# Working through a minibinder for a bacterial Rad52/Rad22 family protein

The starting design is a 67-residue minibinder of three helices, with no reliable predicted placement on its target, a bacterial DNA repair protein of the Rad52/Rad22 family. Nothing here has been made or tested in a lab: all structures and binding effects are computed.

Target sequence: MSEKIKKEPSEGSSKLVFRKLMPNEIECRIGQIKENGLTLLLYKDARVDMNILDETVGPLNWKREHGRDNRNCIVSIWDRDKKEWVSKEDTGTESNTEAEKGLASDSFKRACVNWGIGRELYSAPFIWVKNGDAAIAPIGGKYKCFDKFKVVKLTYKKNGDIDGLAIKNTKTNQVVFTQMPKEKEEK

Starting binder: SEIAEEAKQEMYREAAKLQNEKNLKLAQEKLRNIFERMMEKYPDPEIQKKLKRIFEEQMQFIKELEQ

This is the structural model for those sequences.
């Protein structure tokens, strides 16, 4: 059996880590609305991705390129140790709730997820808000809610997943969803 | 130890029952009651130290919602 020594990364190699989202960087959007309640989904604006890129690697050390009429986006980051651009690509989709021009934003945000920016949003729990905590009314044969919701507290597990989470209805200033933190391990 | 891990998991499970409690003062009172029961159930001082740290983090989470 070989006794070859495994090559370790050089001491000059840096580990690229993007910070986690803050509460004010997360948008609560209403998903399904039913008579007895509604779901909330957690999103971020592409500007959040650009800010995180700027602060982590510097505005001169990343770039984005769009192709296929904005359906594709490549996000490239300069690797100082290897002296080369590293690229990650993804494809966006149009949504029924967004303008046709949102495809560039969506493809960019998806490429940023491939870099690790905002991946924690995929660990969001199922968020249900009861009728009464959200003002739900039948309008035109559908249930609708015009309340707005915001994340007011957010903590993360050691692995980067969402841990503690609290959401308020901004109309009533009442907390309408909580998930208690389970513990953050710092070692 | 297995007992310390069991105690921590139980503390988290009991606190999870406070999910969606709108009355934040009541939530704090309930969390304190949970903590007192856990301290009585687990007399080992090293386990109690771990439980107290968890309680303090959970209480801070709720108190910050009042602000």
């Amino acid at each position: 059996m070989s006794e070859k020594i495994k090559k370790e990364p050089s001491e000059g190699s840096s580990k690229l880590v993007f910070r986690k989202l803050m509460p004010n960087e997360i948008e609560c959007r209403i998903g399904q609305i039913k008579e007895n309640g509604l779901t909330l989904l957690l999103y971020k604006d592409a500007r959040v991705d650009m800010n995180i890129l700027d602060e982590t690697v510097g505005p001169l050390n990343w770039k984005r390129e769009h192709g296929r009429d904005n359906r594709n986006c490549i996000v490239s980051i300069w690797d100082r140790d290897k002296k080369e651009w590293v690229s990650k690509e993804d494809t966006g989709t149009e949504s029924n709730t967004e303008a046709e021009k949102g495809l560039a934003s969506d493809s960019f945000k998806r490429a940023c997820v491939n870099w690790g920016i905002g991946r924690e949003l995929y660990s969001a729990p199922f968020i249900w808000v009861k009728n009464g905590d959200a003002a739900i009314a039948p309008i035109g044969g559908k249930y609708k809610c015009f309340d707005k919701f915001k994340v007011v507290k957010l903590t993360y597990k050691k692995n980067g997943d969402i841990d503690g989470l609290a959401i308020k209805n901004t109309k009533t200033n009442q907390v309408v969803f909580t998930q208690m933190p389970k513990e953050k391990e710092e070692k | 130890s297995e007992i310390a891990e069991e105690a921590k998991q139980e503390m988290y499970r009991e606190a999870a029952k406070l999910q969606n409690e709108k009355n934040l003062k009541l939530a704090q009172e309930k969390l304190r009651n949970i903590f007192e029961r856990m301290m009585e159930k687990y007399p080992d001082p090293e386990i109690q130290k771990k439980l107290k740290r968890i309680f303090e983090e959970q209480m801070q989470f709720i108190k910050e919602l009042e602000q």

Each variant is compared with the parent sequence, meaning the best design up to that point.

## Positions along the three helices

The first variant has tyrosine in place of Gln58, in helix 3. With the binder unplaced, that glutamine has no assignable partner. Predicted binding is reduced. The variant also lacks a dependable position, so there are no contacts to explain why.

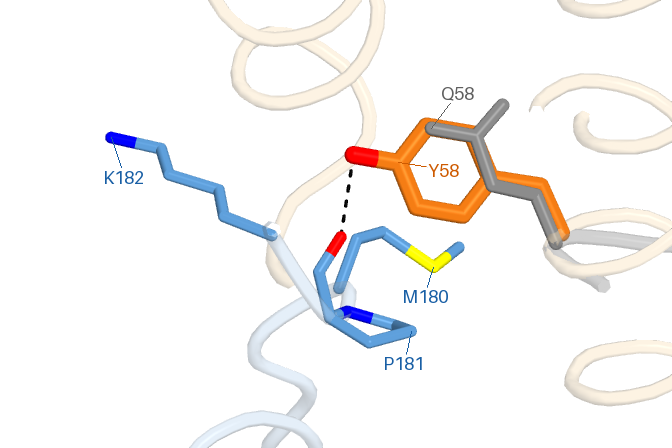
Tyrosine in place of Gln58 with target Met180, Pro181 and Lys182, showing the old side chain in gray, the new one in orange and target residues in blue. Dashes in these pictures mark polar contacts in a single prediction; a bond that most other predictions lack is treated as absent in the text.

Next come isoleucine in place of Phe61 and arginine in place of Glu64, helix 3 residues that likewise have no defined contacts. The pair underperforms in silico. Placement stays uncertain, and the loss of the ring cannot be separated from the charge reversal.

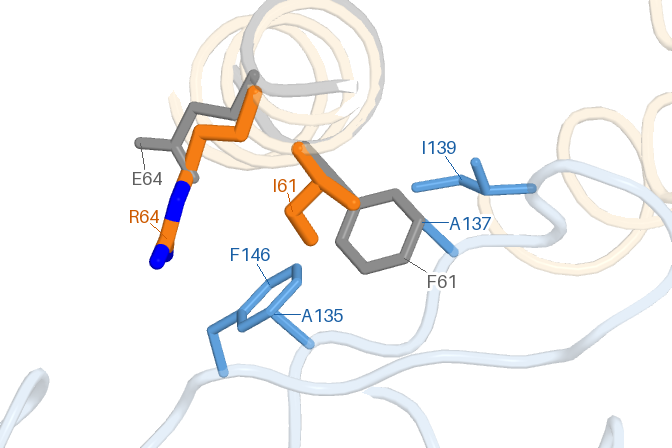
Isoleucine at 61 and arginine at 64, with the old binder laid onto the new pose, beside target Ala135, Ala137, Ile139 and Phe146.

Another variant puts valine in place of Tyr12 in helix 1 and leucine in place of Ala27 in helix 2, neither of which has a known partner. Predicted binding is improved, and this becomes the parent sequence. The binder now has a well-defined position, with Val12 against target Lys182 and Leu27 grazing target Thr178 and Met180. Less bulk at 12 or more nonpolar surface at 27 may help it settle, but neither swap is tested alone.

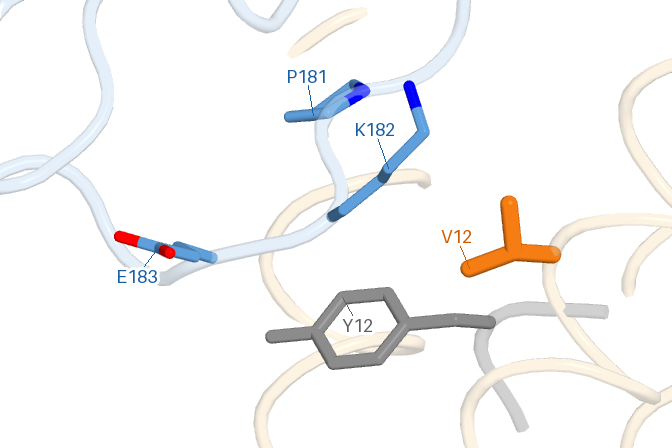
Valine in place of Tyr12, with target Pro181, Lys182 and Glu183.

## Contacts from target Lys153 to Glu185

Binder Glu57, in helix 3, lies against target Pro181 and Lys184 and hydrogen-bonds to the backbone of target Glu185, close to that residue's like charge. With glutamine in place of Glu57, the design ranks lower. Its placement becomes uncertain, so simply neutralizing the acid does not seem to help.

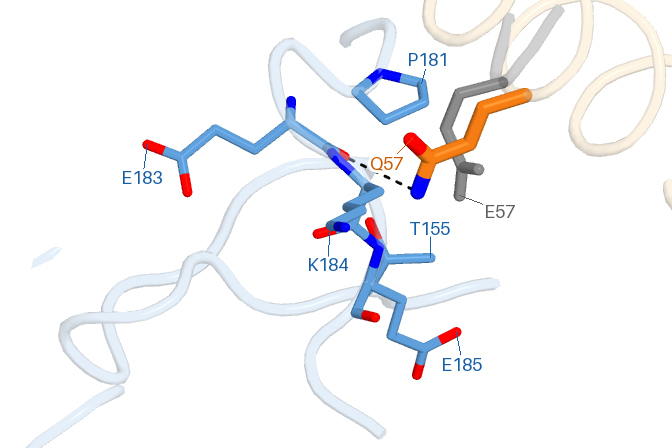
Glutamine in place of Glu57, with target Thr155, Pro181, Glu183, Lys184 and Glu185.

The following variant combines serine in place of Phe61 with glutamine in place of Glu64. The phenylalanine nestles among target Lys153, Thr155, Gly164, Leu165, Ala166, Met180 and Pro181, while the glutamate forms a salt bridge with target Lys153. Predicted binding is much weaker, and no stable placement emerges. Giving up both a broad nonpolar contact and a charge pair is the likely cost, in unknown proportions.

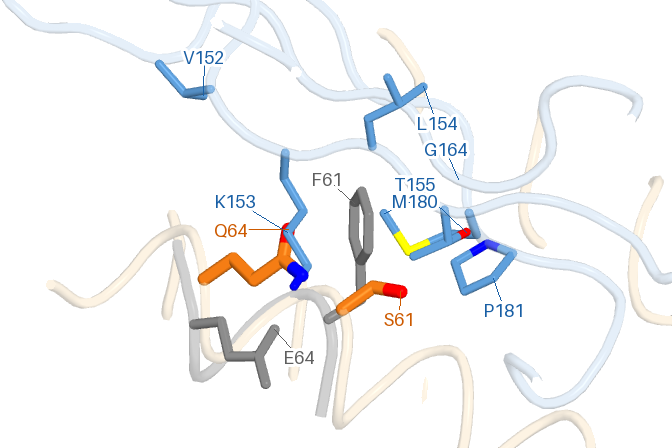
Serine at 61 and glutamine at 64, laid onto the earlier design's pose, near target Lys153, Thr155, Gly164, Met180 and Pro181.

Threonine in place of Val12 alters the helix 1 residue that rests on target Lys182. The predicted effect is strongly negative, and the binder's position is no longer clear. The two side chains are nearly the same shape, which suggests that a hydroxyl is a poor substitute for a methyl here, perhaps against the lysine's hydrocarbon stem.

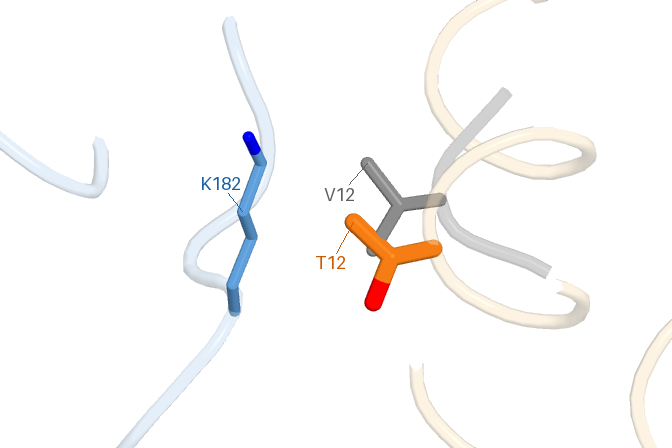
Threonine in place of Val12, with target Lys182.

Glutamate in place of Phe61 changes only the ring seated between the target's strands and its Met180 and Pro181. This variant ranks far lower and cannot be placed reliably. Even with target Lys153 nearby, a carboxylate is probably costly to bury and covers the patch poorly.

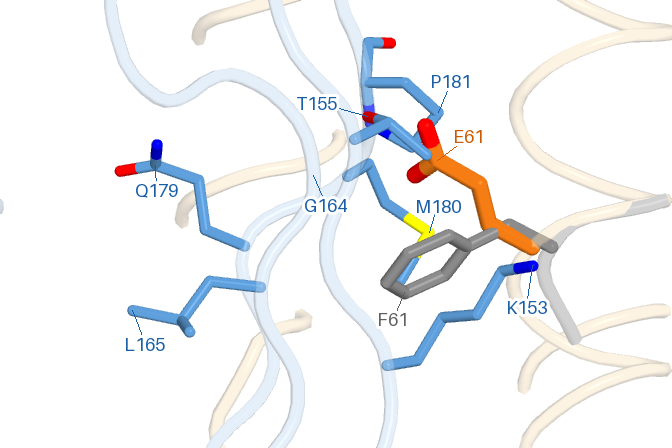
Glutamate in place of Phe61, laid onto the earlier design's pose, near target Lys153, Thr155, Leu165, Met180 and Pro181.

Then come methionine in place of Lys22 and isoleucine in place of Gln58. The lysine, in the loop after helix 1, makes a salt bridge with target Asp133, and the glutamine leans on target Met180. Predicted binding is sharply reduced, leaving no trustworthy arrangement. The missing charge pair could be responsible, as could a branched side chain fitting badly at 58.

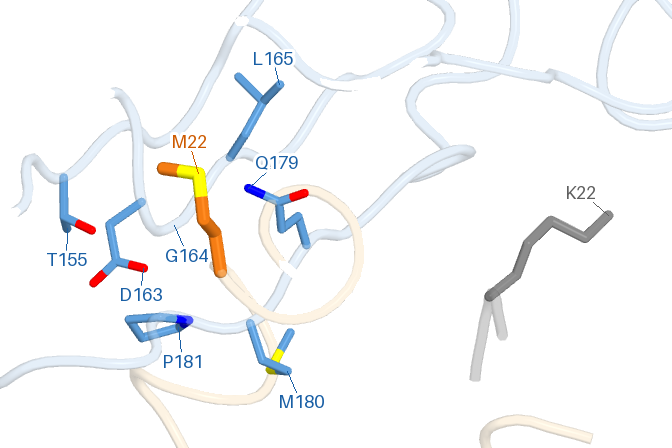
The variant with methionine in place of Lys22, laid onto the earlier design's pose, with target residues including Thr155, Asp163, Leu165 and Met180.

Phenylalanine in place of Ile54 enlarges a helix 3 residue that presses against target Lys182. It underperforms in silico. The ring only brushes target Pro181 and Lys182, and the binder's loop rearranges: Gln19 loses its hydrogen bonds to target Thr178, while Asn20 trades its bond to target Val176 for one to Thr178. The ring may fit poorly enough to nudge the whole binder.

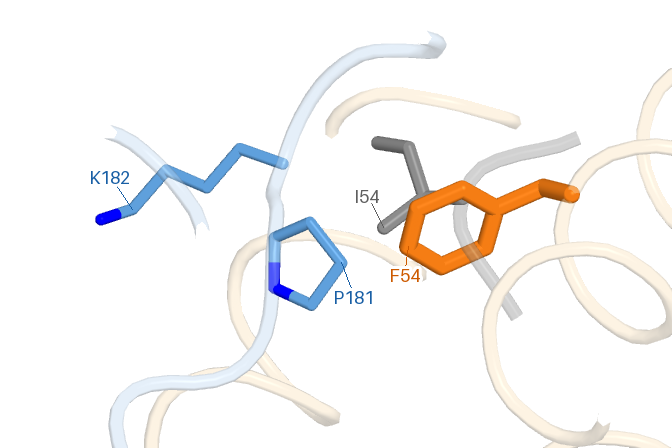
Phenylalanine in place of Ile54, with target Pro181 and Lys182.

Farther along helix 3, binder Ile62 touches target Met180, and binder Leu65 touches target Lys153 and Ala166. With tyrosine in place of Ile62 and tryptophan in place of Leu65, predicted binding is far weaker. The binder has no settled position, plausibly because one or both rings crowd this face of the helix.

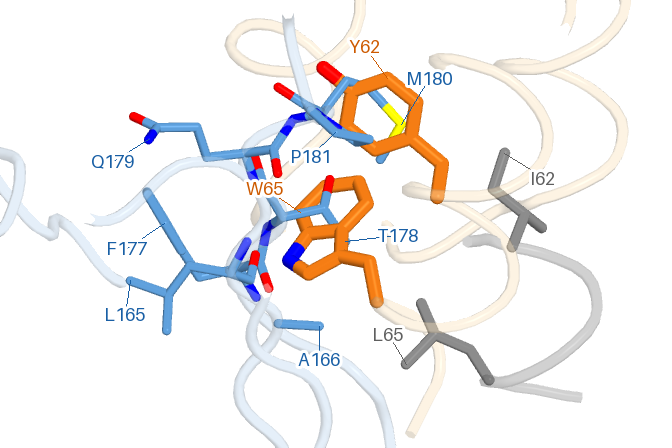
Tryptophan at 65 and tyrosine at 62, laid onto the earlier design's pose, near target Leu165, Ala166, Phe177, Thr178 and Met180.

Glutamine in place of Glu57 returns, now with tyrosine in place of Phe61, changing both residues that flank target Pro181 at these positions. The predicted effect is negative. The binder shifts, and Gln57 only skims target Glu185. Tyr61 hydrogen-bonds to the backbone of target Leu165 and Gln179 but no longer lies against Thr155, Leu165 or Ala166, and the binder's loop loses hydrogen bonds to target Val176 and Thr178. Since the glutamine swap also ranks lower alone, the tyrosine cannot simply take the blame.

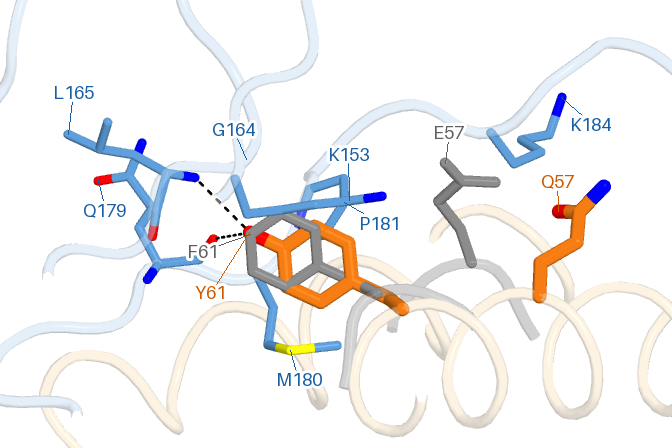
Tyrosine at 61 and glutamine at 57, with target Lys153, Gly164, Leu165, Gln179, Met180, Pro181 and Lys184.

## The binder's loop and the target's tail

Serine in place of Glu57 shortens the side chain that reaches target Pro181, Lys184 and Glu185. Predicted binding is stronger, so this variant takes over as the parent sequence. Ser57 keeps the contact with Pro181 and hydrogen-bonds to the backbone of target Glu183, while binder Leu65 moves from target Lys153 to Val175. Relief of charge repulsion may contribute, but glutamine removes the charge too, so serine's short reach probably matters.

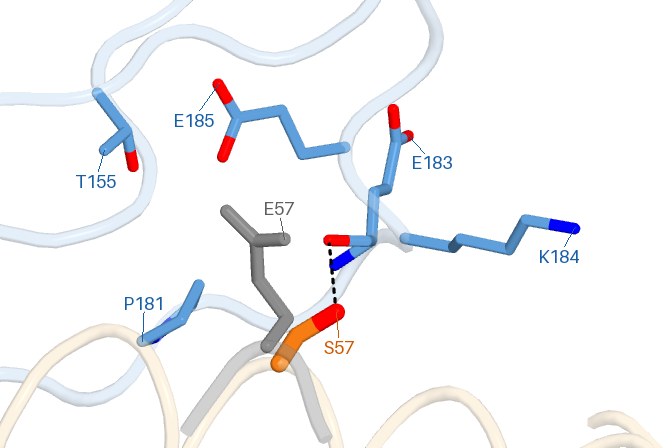
Serine in place of Glu57, with target Thr155, Pro181, Glu183, Lys184 and Glu185.

The next variant has serine in place of Gln19 and tyrosine in place of Ser57. Gln19, in the loop, touches target Phe177 and pairs backbone to backbone with target Thr178, and Ser57 has the contacts just described. The combination ranks lower. Tyr57 spreads over target Pro181 and Glu183 through Glu185, but Ser19 is left with only glancing contacts. Binder Asn20 switches its hydrogen bonds from target Trp128 and Val176 to Thr178, and binder Phe61 leaves target Met180. Added contact at the tail apparently fails to offset these changes.

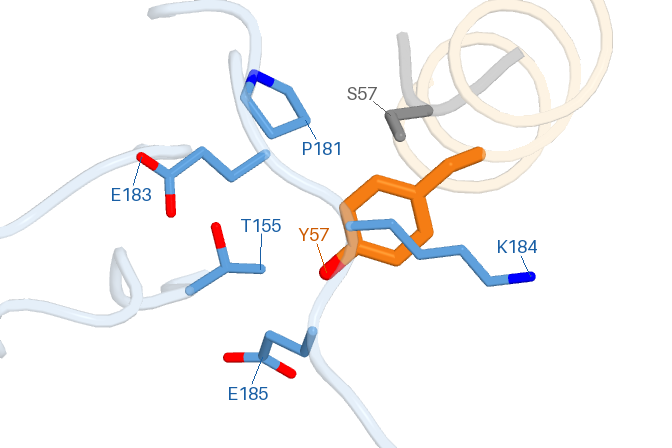
Tyrosine in place of Ser57, with target Thr155, Pro181, Glu183, Lys184 and Glu185.

Alanine in place of Ile54 trims the side chain lying against target Lys182. Predicted binding is greatly reduced, and the placement becomes doubtful. Taken with the phenylalanine variant, this suggests that position 54 needs a medium-sized nonpolar group.

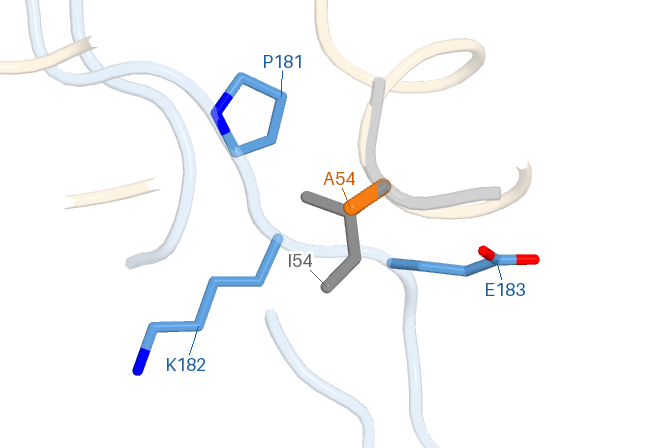
Alanine in place of Ile54, with target Pro181, Lys182 and Glu183.

Serine in place of Gln19 now appears alone, at the loop position that meets target Phe177 and Thr178. It outperforms the parent sequence in silico and is carried forward. Ser19 keeps both the Phe177 contact and the backbone hydrogen bond, so the contacts do not explain the gain. The result does implicate Tyr57 in the earlier pair's lower rank.

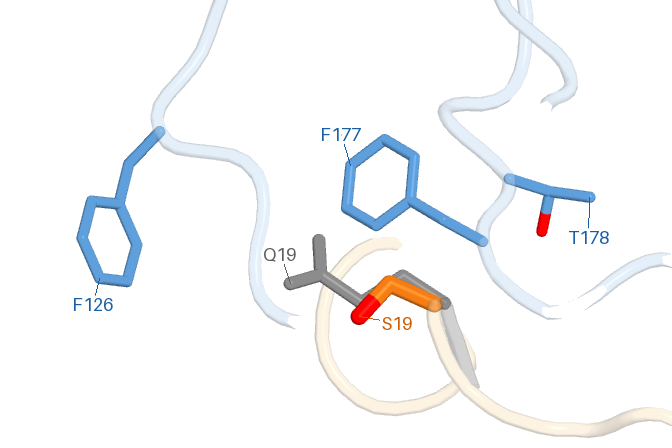
Serine in place of Gln19, with target Phe126, Phe177 and Thr178.

## Helix 1 paired with helix 3

One variant joins phenylalanine in place of Val12 with tyrosine in place of Ser57. The valine rests on target Lys182, and in this parent sequence the serine only grazes target Pro181, Glu183 and Lys184. Predicted binding is essentially unchanged, and the parent sequence stays. Phe12 still meets Lys182, Tyr57 lies along the tail and bonds to the backbone of target Glu185, and binder Gln58 bonds to that of target Pro181. Meanwhile, binder Leu31 and Phe61 lose target Met180, and binder Ile54 loses Lys182. The gains and losses may cancel.

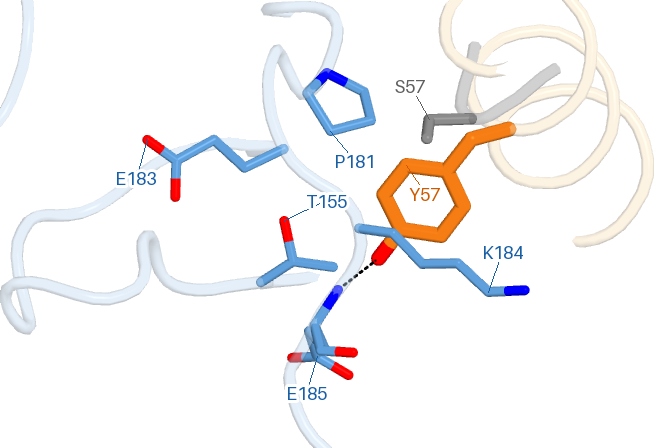
Tyrosine in place of Ser57 in the Phe12 variant, with target Thr155, Pro181, Glu183, Lys184 and Glu185.

The same tyrosine in place of Ser57, at its light contact with the tail, is paired with leucine in place of Ile3, which has no steady target partner. This design ranks much lower. Leu3 also finds no partner, and Tyr57 again covers the tail and bonds to target Glu185. Binder Ser19 loses target Phe177 and Thr178, and binder Asn20 loses its bond to target Trp128. A loosened loop is a plausible cause, though an indirect effect of Leu3 cannot be excluded.

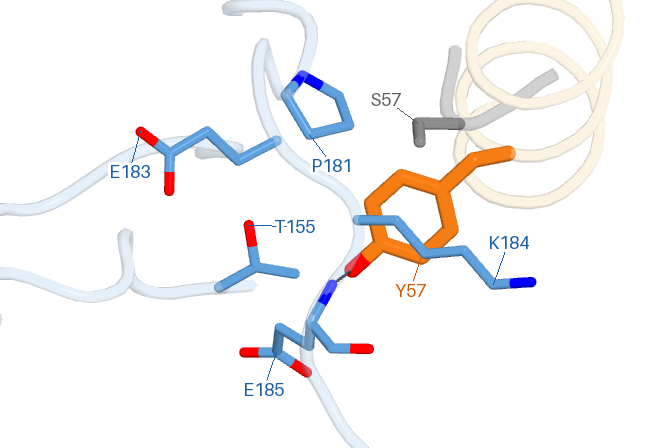
Tyrosine in place of Ser57 in the Leu3 variant, with target Thr155, Pro181, Glu183, Lys184 and Glu185.

Phenylalanine in place of Leu18 comes with leucine in place of Phe61. Leu18, at the end of helix 1, just reaches target Thr178, while Phe61 occupies its broad patch around target Leu165. The predicted effect is strongly negative, with no clear placement. Leucine may underfill that patch, but the new ring at 18 could also interfere.

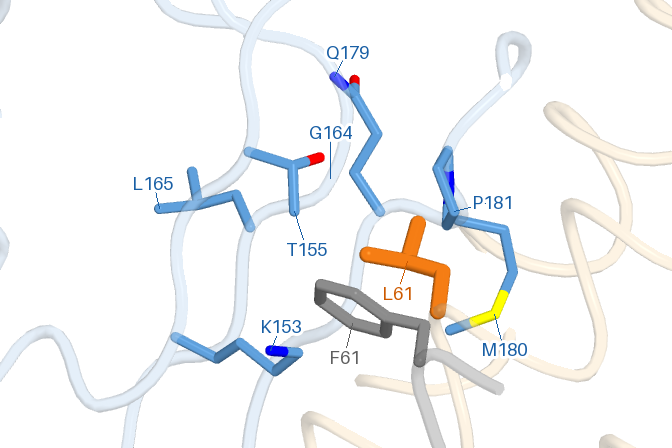
Leucine in place of Phe61, laid onto the earlier design's pose, near target Lys153, Thr155, Leu165, Met180 and Pro181.

## What this target wants from a binder

The best design carries valine in place of Tyr12, serine in place of Gln19, leucine in place of Ala27 and serine in place of Glu57. It ranks far higher than the start and has a confidently predicted interface.

Final binder: SEIAEEAKQEMVREAAKLSNEKNLKLLQEKLRNIFERMMEKYPDPEIQKKLKRIFESQMQFIKELEQ

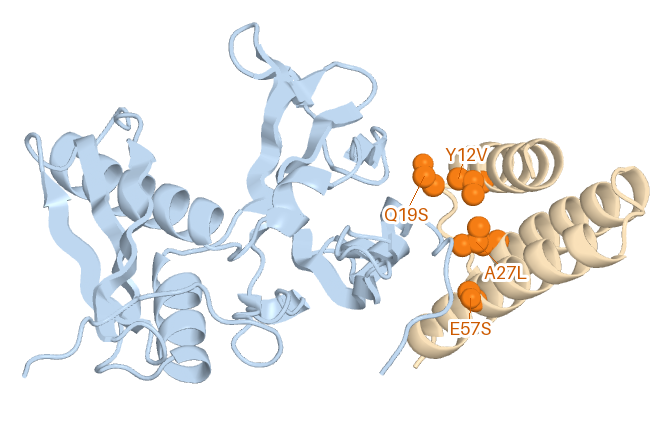
The whole final complex, with the target in pale blue, the binder in pale orange and side chains that differ from the start as orange spheres.

The predictions favor phenylalanine at binder position 61, covering the patch formed by target Lys153, Thr155, Gly164 through Ala166, Met180 and Pro181. Every variant that replaces it ranks lower, although only glutamate is tried alone. Around it, binder Leu31, Gln58 and Ile62 meet target Met180, and binder Leu65 meets target Lys153, Ala166 and Val175. Beside target Lys182, the preference is for a nonpolar residue at 12 and a medium-sized one such as isoleucine at 54.

The favored polar contacts come largely from the binder's loop: Ser19 pairs with the backbone of target Thr178, Asn20 bonds to the backbone of target Trp128 and Val176, and Lys22 reaches target Asp133 and Gln174. The salt bridges from binder Lys22 to target Asp133 and from binder Glu64 to target Lys153 look worth keeping, though neither is tested in isolation. Serine is the preferred residue at both 19 and 57.

The predictions argue against threonine at 12, a buried acid at 61, alanine or phenylalanine at 54, and large rings at 62 and 65 together. They also give no support to tyrosine at 57, whose extra contact with the target's tail repeatedly comes with losses at the binder's loop or at target Met180.